A binder at this site had to cover nonpolar side chains lying among charged and polar ones, on a surface assembled from helices, a strand and loops. The chemical problem was to exclude water from the former without stranding the latter. The target was a Pseudomonadota protein of the antibiotic biosynthesis monooxygenase family, possibly a single domain of it, and the binder was a nanobody. All structures were modelled, so every effect on binding is a prediction rather than a measurement.

Target sequence: MDETSPVERQLAAEAAPAVLINLLTLDGADKARFPEAWTGDARFMRRQPGIIPTQLHRAIGESPTCLNHALWESTGTFRAAFTHPEFTARLSAYPSTAVASLHLFQQVAANGICAG

Starting nanobody: QVQLVESGGGLVQAGGSLRLSCAASGYTSKILLTGWFRQAPGKEREGVAAMLYSGGDALYADSVKGRFTISRDKGKNTVYLQMDSLKPEDTATYYCAALAYIGESRFKLHWGQGTQVTVSS

Structure prediction before any mutation:
């Protein structure tokens, strides 16, 4: 098994544009605190070079899952924002039970279906 | 469980230097992102420096840029903060944090307990 997580390799790769998908799972008791923590992150991220507007989503129904979806000009612009100490500081606002599933993607074209 | 333990704090005169260490122990996870935070009495916690654990660019708060350096020793699972040209304004409790892989592309944030740095004029 590769000891490096997929996202670590993705952050080191060069790709443009890059799509960030971050699924956050919270303890049900902590779900109410998520919008506040995310708002601080989003405010910082919107000021960063290379972001294209982000959208927060909440899972339908009872699931304690939220989705942050964002388009970045490149993996490099996301990496710079991700490693910024102001972003790191805002992580302290999330509940200790929060678990993040994050990945970077590239859009692909499928003939007659999506342009990529 | 993963534990982060800070050390190296203390009392120092303005203009002096300190080196903080943050050792990871317990259940070891692969660290993706690591950073240092500080909180002074009556103030909000702020980020000081952060870097990808694999290496590459480190980023700093404007207030410490040019004076502080974050680094790490992968072999010892230890993160450092070298603090030079210290000012009384740098007086705070310093915390380390790490975003660590817990399998299946999932990550969790871990925090240290903090170490006190006091800079006298």
């Amino acid at each position: 098994m590769d000891e490096t997580s997929p996202v670590e390799r993705q952050l080191a790769a060069e790709a443009a544009p890059a799509v960030l998908i971050n699924l956050l799972t919270l303890d049900g008791a902590d779900k109410a605190r998520f919008p506040e923590a995310w708002t601080g992150d989003a405010r910082f991220m919107r000021r960063q070079p290379g972001i294209i507007p982000t959208q927060l989503h909440r899972a339908i129904g009872e699931s304690p899952t939220c989705l942050n979806h964002a388009l970045w000009e490149s993996t490099g612009t996301f990496r710079a924002a991700f490693t910024h100490p102001e972003f790191t500081a805002r992580l302290s606002a999330y509940p200790s039970t929060a678990v993040a599933s994050l990945h970077l993607f590239q859009q692909v074209a499928a003939n007659g279906i999506c342009a990529g | 469980q993963v534990q982060l333990v800070e050390s190296g704090g203390g009392l120092v005169q303005a203009g002096g230097s300190l080196r903080l260490s943050c050792a990871a122990s317990g259940y070891t996870s692969k660290i993706l992102l690591t950073g240092w935070f500080r909180q002074a009495p009556g103030k909000e916690r702020e980020g000081v420096a952060a870097m990808l654990y694999s290496g590459g660019d480190a980023l700093y708060a404007d207030s410490v840029k040019g004076r502080f350096t974050i680094s790490r020793d992968k072999g010892k699972n230890t993160v450092y903060l070298q603090m030079d040209s210290l000012k009384p304004e740098d007086t705070a409790t310093y915390y380390c944090a790490a975003l660590a892989y817990i399998g299946e592309s999932r990550f969790k944030l871990h925090w240290g307990q903090g170490t006190q740095v006091t800079v006298s004029s």

Numbering runs sequentially along each chain, not by an antibody scheme. Each candidate was made by mutating the baseline, the best nanobody up to that point.

## Candidate 1: Leu33 and Leu109

Leu33→Tyr changed a CDR1 residue that rested on target Phe82 and Thr83, and Leu109→Ser changed a CDR3 residue lying against target Leu91. The predicted change in binding was a large decrease, and neither mutation was kept. No reliable complex emerged. Crowding by tyrosine or loss of nonpolar contact with serine could have been responsible.

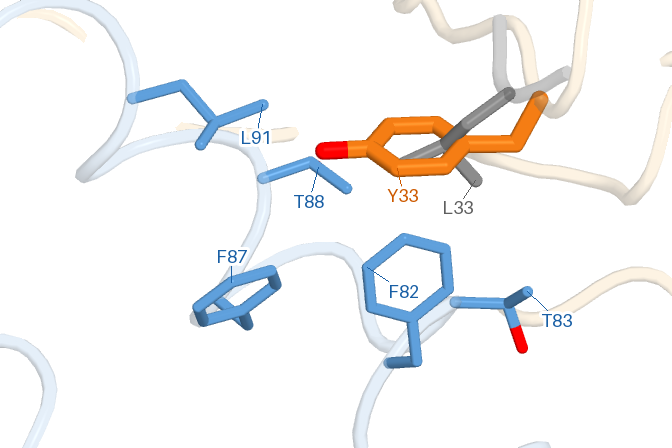
Leu33→Tyr, with the old side chain in gray, the new one in orange, and target Phe82, Thr83, Phe87, Thr88 and Leu91 in blue. In every panel, a dashed line is a polar contact in that particular model; only those that persist from model to model count as bonds in the text.

## Candidate 2: Leu99 and Ser105

In CDR3, Leu99→Thr replaced a contact with target Phe82, while Ser105→Ile replaced a serine that grazed target Pro6 and Ala100 through His103. Compared with the baseline, the pair was predicted to reduce affinity sharply and was dropped. The nanobody could not be placed with confidence. Both new residues branch close to the backbone, which may have disturbed the loop.

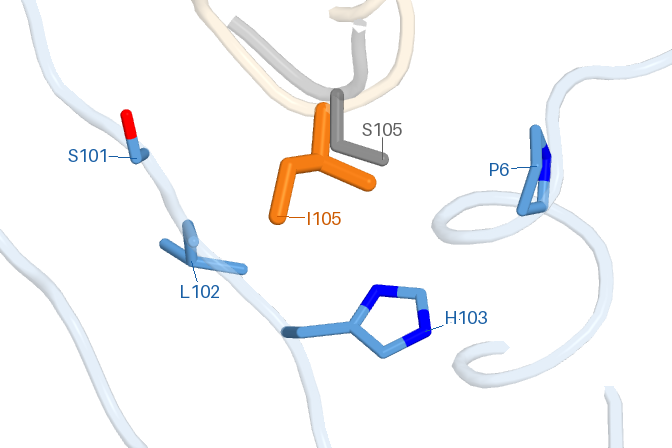
Ser105→Ile beside target Pro6, Ser101, Leu102 and His103.

## Candidate 3: Leu32 and Leu33

Leu32→Arg and Leu33→Trp altered adjacent CDR1 residues, the first touching target Val7, Glu8 and Phe82, the second target Phe82 and Thr83. Set against the baseline, computed binding was worse, so the leucines stayed.

Arg32 formed a salt bridge with target Glu8 and a hydrogen bond to the backbone of target Glu3, and Trp33 hydrogen-bonded to target Thr88. However, the nanobody shifted, and its Leu52 left target Arg79 and Phe82. The polar gains apparently did not repay the lost packing around that phenylalanine.

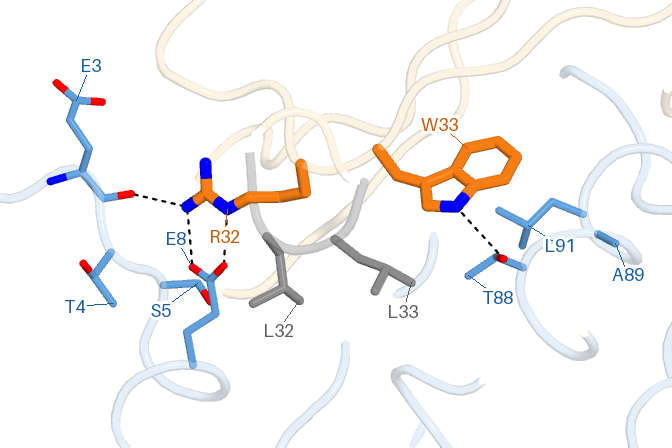
Leu32→Arg and Leu33→Trp among target residues including Glu3, Glu8 and Thr88.

## Candidate 4: Leu59 and Leu99

Leu59→Glu changed a CDR2 residue covering target Ala80, Thr83 and His84, and Leu99→Gly removed a side chain from target Phe82. With both in place, the target was predicted to be engaged less well, and the baseline stood.

Glu59 lost target Ala80, and Gly99 made no lasting contact. Reduced nonpolar coverage probably outweighed a new hydrogen bond from binder Ser105 to target His103, though neither mutation could be singled out.

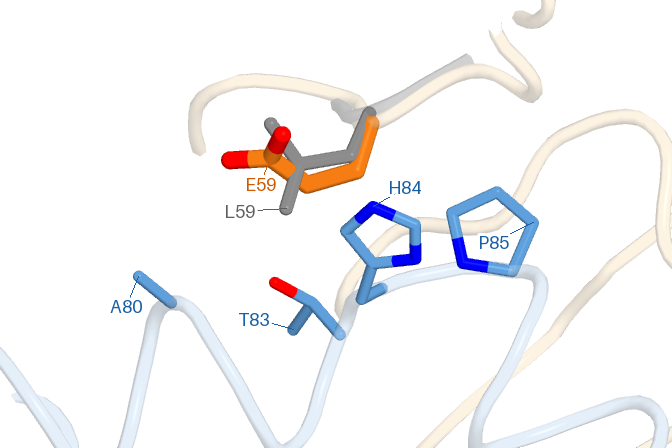
Leu59→Glu beside target Ala80, Thr83, His84 and Pro85.

## Candidate 5: Ser105

Ser105→Ala took the hydroxyl off the serine that skimmed target Pro6 and the strand from Ala100 to His103. Our model suggested that this hindered recognition of the target, so it was discarded. Ala105 still brushed the strand but no longer reached target Pro6. Such faint contacts explained little, although the position may have preferred a polar group.

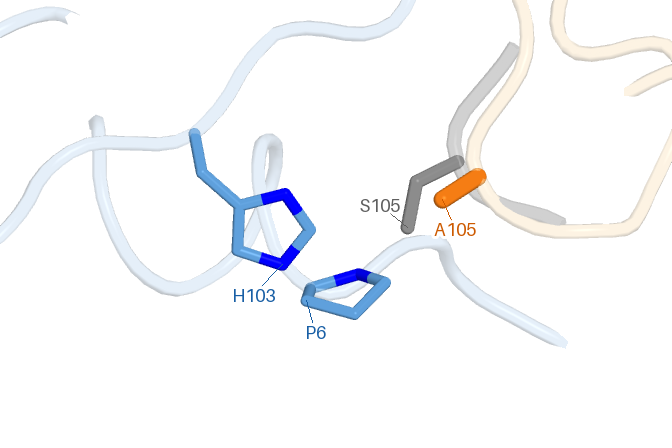
Ser105→Ala with target Pro6 and His103.

## Candidate 6: Leu33 and Tyr101

Leu33→Phe replaced the leucine on target Phe82 and Thr83, and Tyr101→Phe removed the hydroxyl from a CDR3 residue touching target Ser5. Predicted binding fell steeply, and the baseline was retained. There was no dependable arrangement to inspect. Tyrosine, tryptophan and phenylalanine at binder position 33 had all accompanied losses, suggesting limited room for a ring, but none had been tested alone.

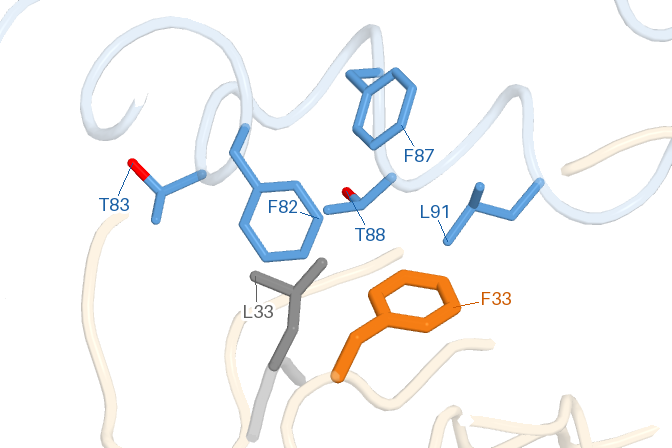
Leu33→Phe near target Phe82, Thr83, Phe87, Thr88 and Leu91.

## Candidate 7: Ser105

Ser105→Asp put a carboxylate where serine had only glanced off target Pro6 and the nearby strand. Relative to the baseline, it was predicted to enhance affinity, and it became the new baseline.

Asp105 settled against target Pro6. Farther away, binder Leu33 gained target Phe87, binder Ala50 gained target Pro85, and binder Phe37 exchanged target Thr88 for Ser92. Aspartate made no salt bridge, so the benefit may have come from a polar residue seating the loop, and with it the whole nanobody, more favorably.

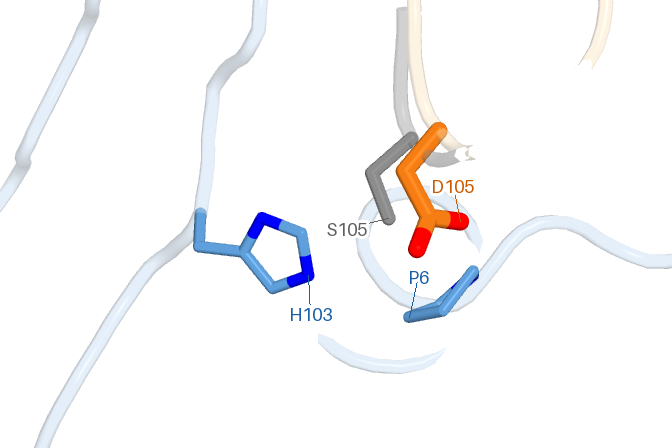
Ser105→Asp with target Pro6 and His103.

## Candidate 8: Ser54

Ser54→Thr added a methyl group to a CDR2 serine that hydrogen-bonded to target Glu8. Computed binding was roughly equivalent to the baseline's, and serine stayed. Thr54 kept the bond and also leaned on the glutamate, suggesting that the shared hydroxyl did the useful work.

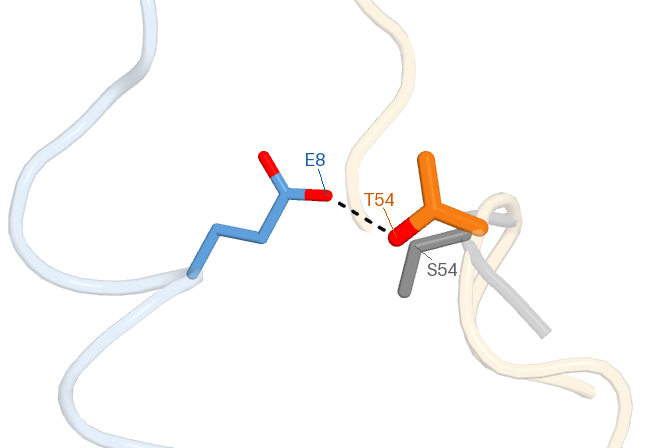
Ser54→Thr next to target Glu8.

## Candidate 9: Leu99 and Ile102

Leu99→Pro and Ile102→Gln replaced CDR3 residues that met target Phe82 and Val99, respectively. With these in place, modelled engagement was far poorer than the baseline's, and both were dropped. No trustworthy binding geometry was found. Proline may have distorted the backbone, or glutamine may have been too polar for the target valine.

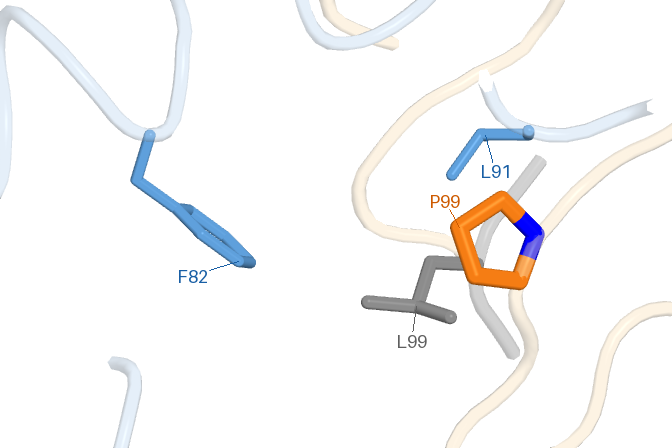
Leu99→Pro with target Phe82 and Leu91.

## Candidate 10: Leu32

Leu32→Ile moved the branch point of the side chain that spanned target Val7, Glu8 and Phe82. The model suggested that this severely hindered recognition, so leucine remained. The complex was too uncertain for contacts to be assigned. Because the isomers share size and nonpolar character, this lone mutation pointed to a need for leucine's shape or backbone preference.

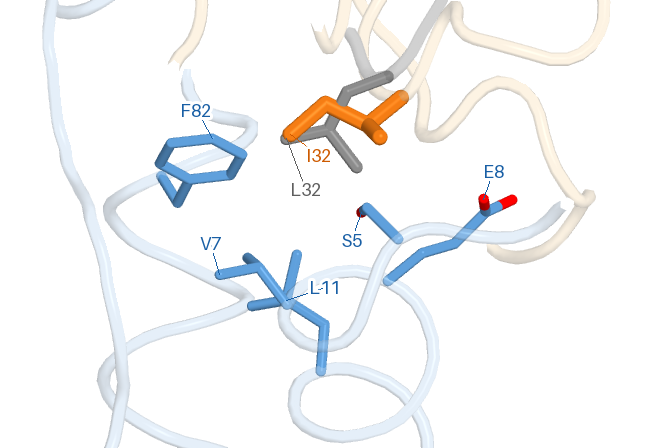
Leu32→Ile amid target Ser5, Val7, Glu8, Leu11 and Phe82.

## Candidate 11: Leu59 and Asp105

Leu59→Glu replaced the leucine on target Ala80, Thr83 and His84, while Asp105→Ser reverted the residue on target Pro6. The predicted effect was a decrease in binding, leaving the baseline unchanged.

Glu59 again lost target Ala80, and Ser105 made only glancing contact. Binder Leu33 left target Phe87, and binder Phe37 and Arg45 left target Ser92. Undoing the aspartate could have explained the decline by itself, so the cost of glutamate remained uncertain.

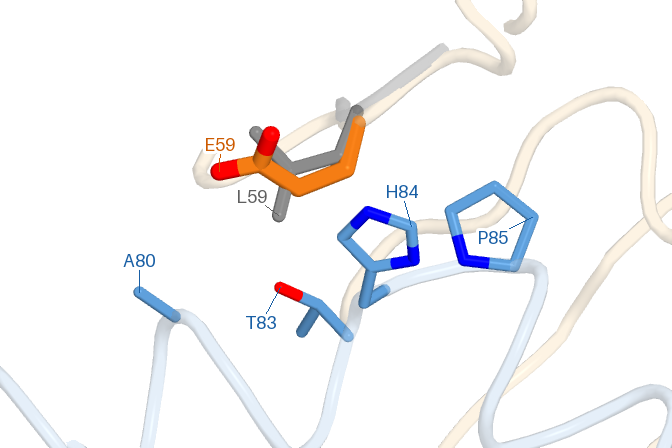
Leu59→Glu alongside target Ala80, Thr83, His84 and Pro85.

## Candidate 12: Leu32 and Leu109

Leu32→Phe enlarged the residue on target Val7, Glu8 and Phe82, and Leu109→Ile reshaped the one on target Leu91. Compared with the baseline, the pair was predicted to reduce affinity greatly and was rejected.

Both residues kept their partners, and Phe32 added target Leu11. Yet binder Leu33 lost target Phe87, and binder Phe37 and Arg45 lost target Ser92. Either new shape may have fitted locally at the expense of the wider interface.

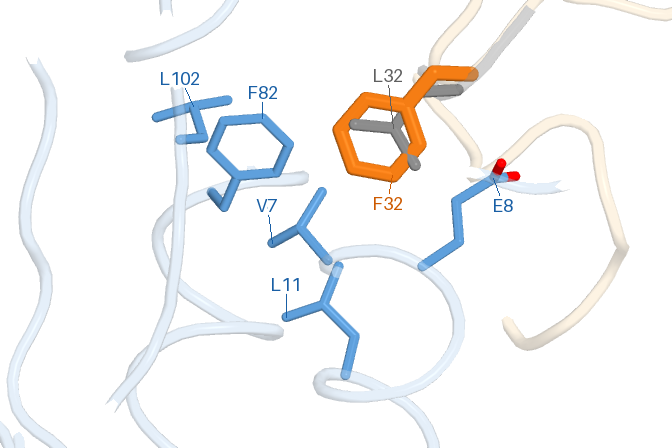
Leu32→Phe amid target Val7, Glu8, Leu11, Phe82 and Leu102.

## Candidate 13: Ser54

Ser54→Lys exchanged the hydroxyl bonded to target Glu8 for a long, positive side chain. Against the baseline, computed binding came out worse, and the mutation was dropped. Lys54 formed a salt bridge with target Glu8, but the same contacts with target Phe87 and Ser92 disappeared. Accommodating the charge pair may have unsettled the packing elsewhere.

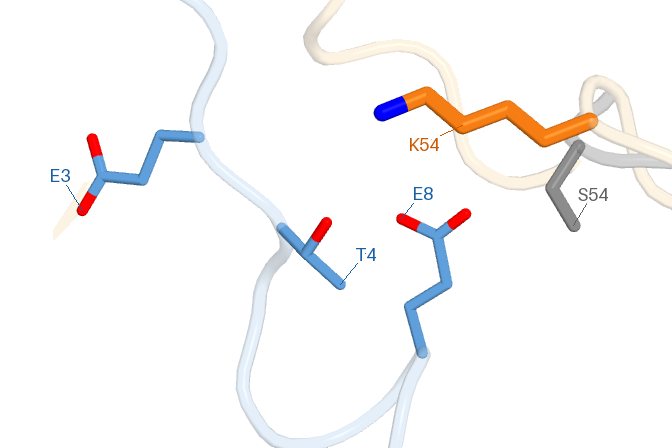
Ser54→Lys near target Glu3, Thr4 and Glu8.

## Candidate 14: Lys30

Lys30→His replaced a CDR1 lysine that formed a salt bridge with target Glu3. With histidine in place, the target was predicted to be engaged about as well as before, and lysine stayed. His30 lay against target Asp2 and Glu3 and hydrogen-bonded to the latter's backbone. Either these contacts compensated, or the salt bridge had been worth little.

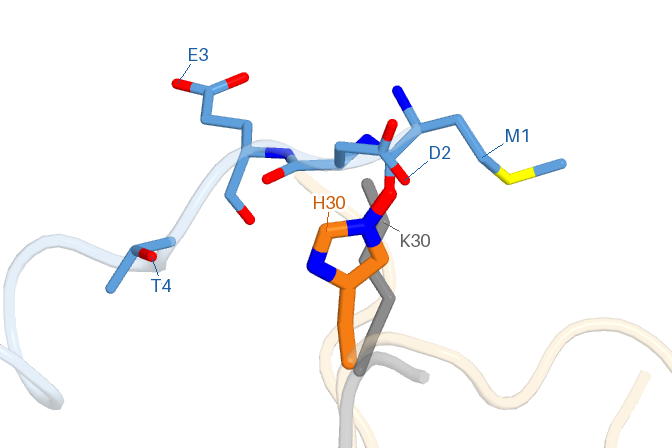
Lys30→His beside target Met1, Asp2, Glu3 and Thr4.

## Candidate 15: Gly55 and Leu109

Gly55→Leu added a side chain at a CDR2 position with no stable target contact, and Leu109→Ala shortened the residue on target Leu91. Our model suggested that the pair enhanced recognition, and both entered the baseline.

Leu55 reached target Ala12. Ala109 still touched target Leu91, now joined by binder Trp111. Binder Asp57 gained a salt bridge with target Arg79, and binder Lys30 bonded to the backbone of target Glu3, while some packing on target Thr83 and Pro85 was lost. Leucine may have extended the nonpolar interface while alanine let the tryptophan approach, but their contributions were not separated.

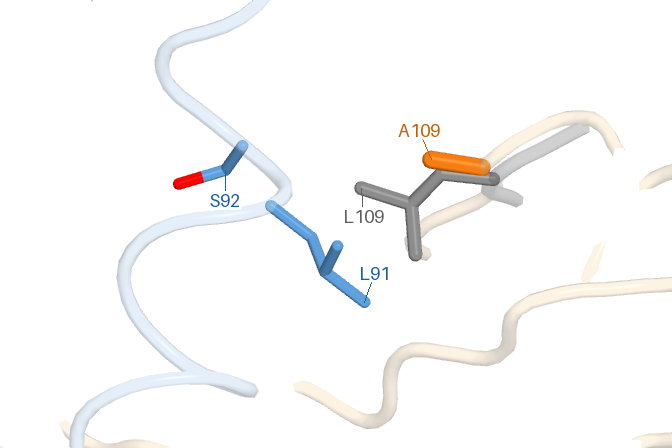
Leu109→Ala with target Leu91 and Ser92.

## Candidate 16: Thr34

Thr34→Ala trimmed a CDR1 residue that scarcely reached target Thr88. Essentially no change in binding was predicted, and the baseline held. Ala34 had no persistent partner on the target, so the threonine's contact had probably contributed little.

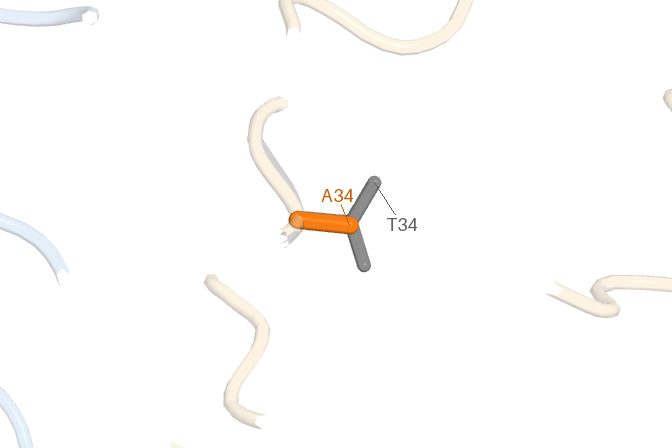
Thr34→Ala, with no target residue near enough to be drawn.

## Candidate 17: Ser54

Ser54→Lys was applied to the updated baseline, where serine still hydrogen-bonded to target Glu8. It was predicted roughly to preserve affinity and was not adopted. Lys54 now hydrogen-bonded to target Thr4 and lay along target Glu8 without a salt bridge. The contrast with candidate 13 suggested a dependence on context, perhaps on the neighboring binder Leu55.

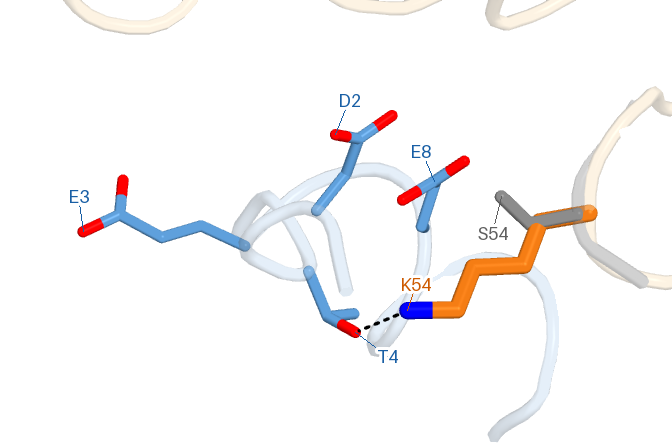
Ser54→Lys near target Asp2, Glu3, Thr4 and Glu8.

## Candidate 18: Glu104

Glu104→Tyr put a ring at a CDR3 position that lacked a consistent target contact. Modelled binding was about level with the baseline, which was kept.

Tyr104 took over target Pro6 from binder Asp105, which instead hydrogen-bonded to target His103 and the backbone of target Leu102. Meanwhile, binder Leu32 lost target Val7, and binder Lys30 lost its bond to target Glu3. Gains in CDR3 seemed to be offset in CDR1.

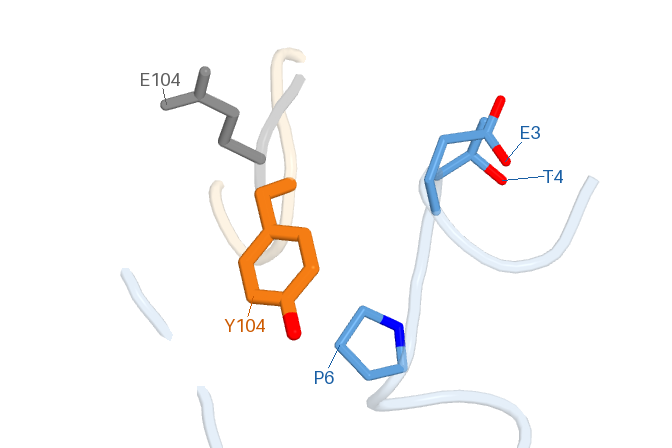
Glu104→Tyr with target Glu3, Thr4 and Pro6.

## Candidate 19: Thr34 and Phe107

Thr34→Ala, at the residue grazing target Thr88, was paired with Phe107→Trp in CDR3. Phe107 had rested on target Val7 and Leu102 and shared a backbone hydrogen bond with target Ala100. With both in place, predicted engagement approximately matched the baseline's, and neither was kept.

Ala34 again made no stable contact. Trp107 preserved the old interactions and added target Ser5, but binder Tyr101 lost that residue and binder Ser54 lost its bond to target Glu8. The larger ring apparently just redistributed contacts.

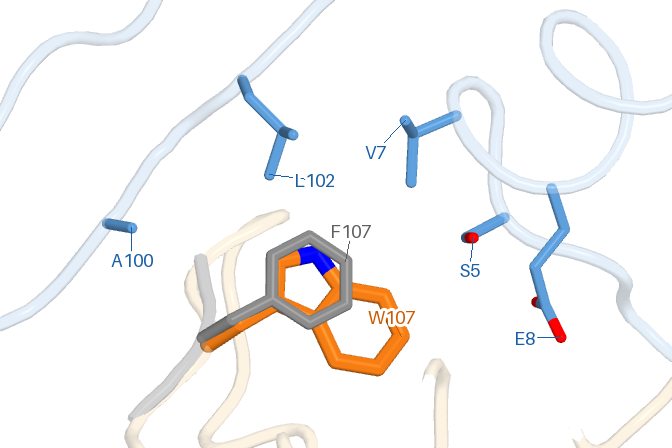
Phe107→Trp among target Ser5, Val7, Glu8, Ala100 and Leu102.

## The resulting design

Candidate 15 was the best overall. It carried Gly55→Leu, Ser105→Asp and Leu109→Ala, had a confidently modelled interface, and was predicted to bind far better than the starting nanobody.

Final sequence: QVQLVESGGGLVQAGGSLRLSCAASGYTSKILLTGWFRQAPGKEREGVAAMLYSLGDALYADSVKGRFTISRDKGKNTVYLQMDSLKPEDTATYYCAALAYIGEDRFKAHWGQGTQVTVSS

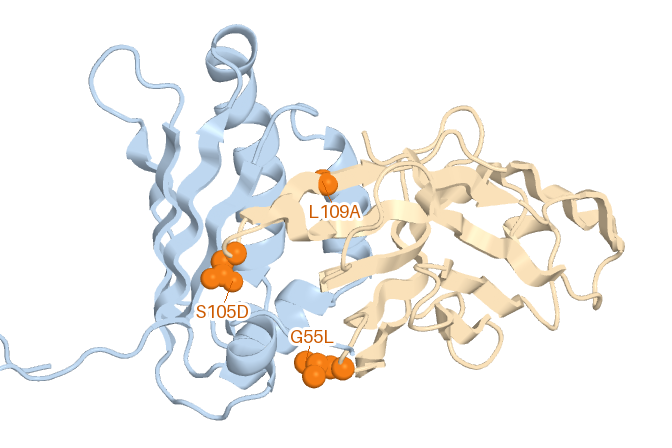
The whole final complex, with the target in pale blue, the binder in pale orange and side chains that differ from the start as orange spheres.

## What the target wanted

The predictions favored aliphatic packing around target Phe82, supplied by binder Leu32, Leu33, Leu52 and Leu99, with binder Leu59 covering target Ala80 and Thr83. Along the target strand, binder Ile102 provided nonpolar contact, and position 107 accepted phenylalanine or tryptophan with its backbone hydrogen bond intact. Framework Phe37, Arg45 and Trp111 met target Ser92, although they were never mutated.

Around this core, the predictions preferred aspartate to serine, and serine to alanine, at binder position 105. They also favored Leu55 together with Ala109. A small hydroxyl side chain sufficed at binder position 54, and positions 30, 34 and 104 tolerated the mutations tried.

The clearest mutation to avoid was isoleucine at binder position 32, where arginine and phenylalanine also appeared in poorer candidates. Rings at 33, glutamate at 59 and replacements for Leu99 were disfavored too, on evidence from paired mutations only. New salt bridges to target Glu8 came with lost packing elsewhere and weaker predicted binding, so the predictions favored keeping the nonpolar core seated over pursuing that charge.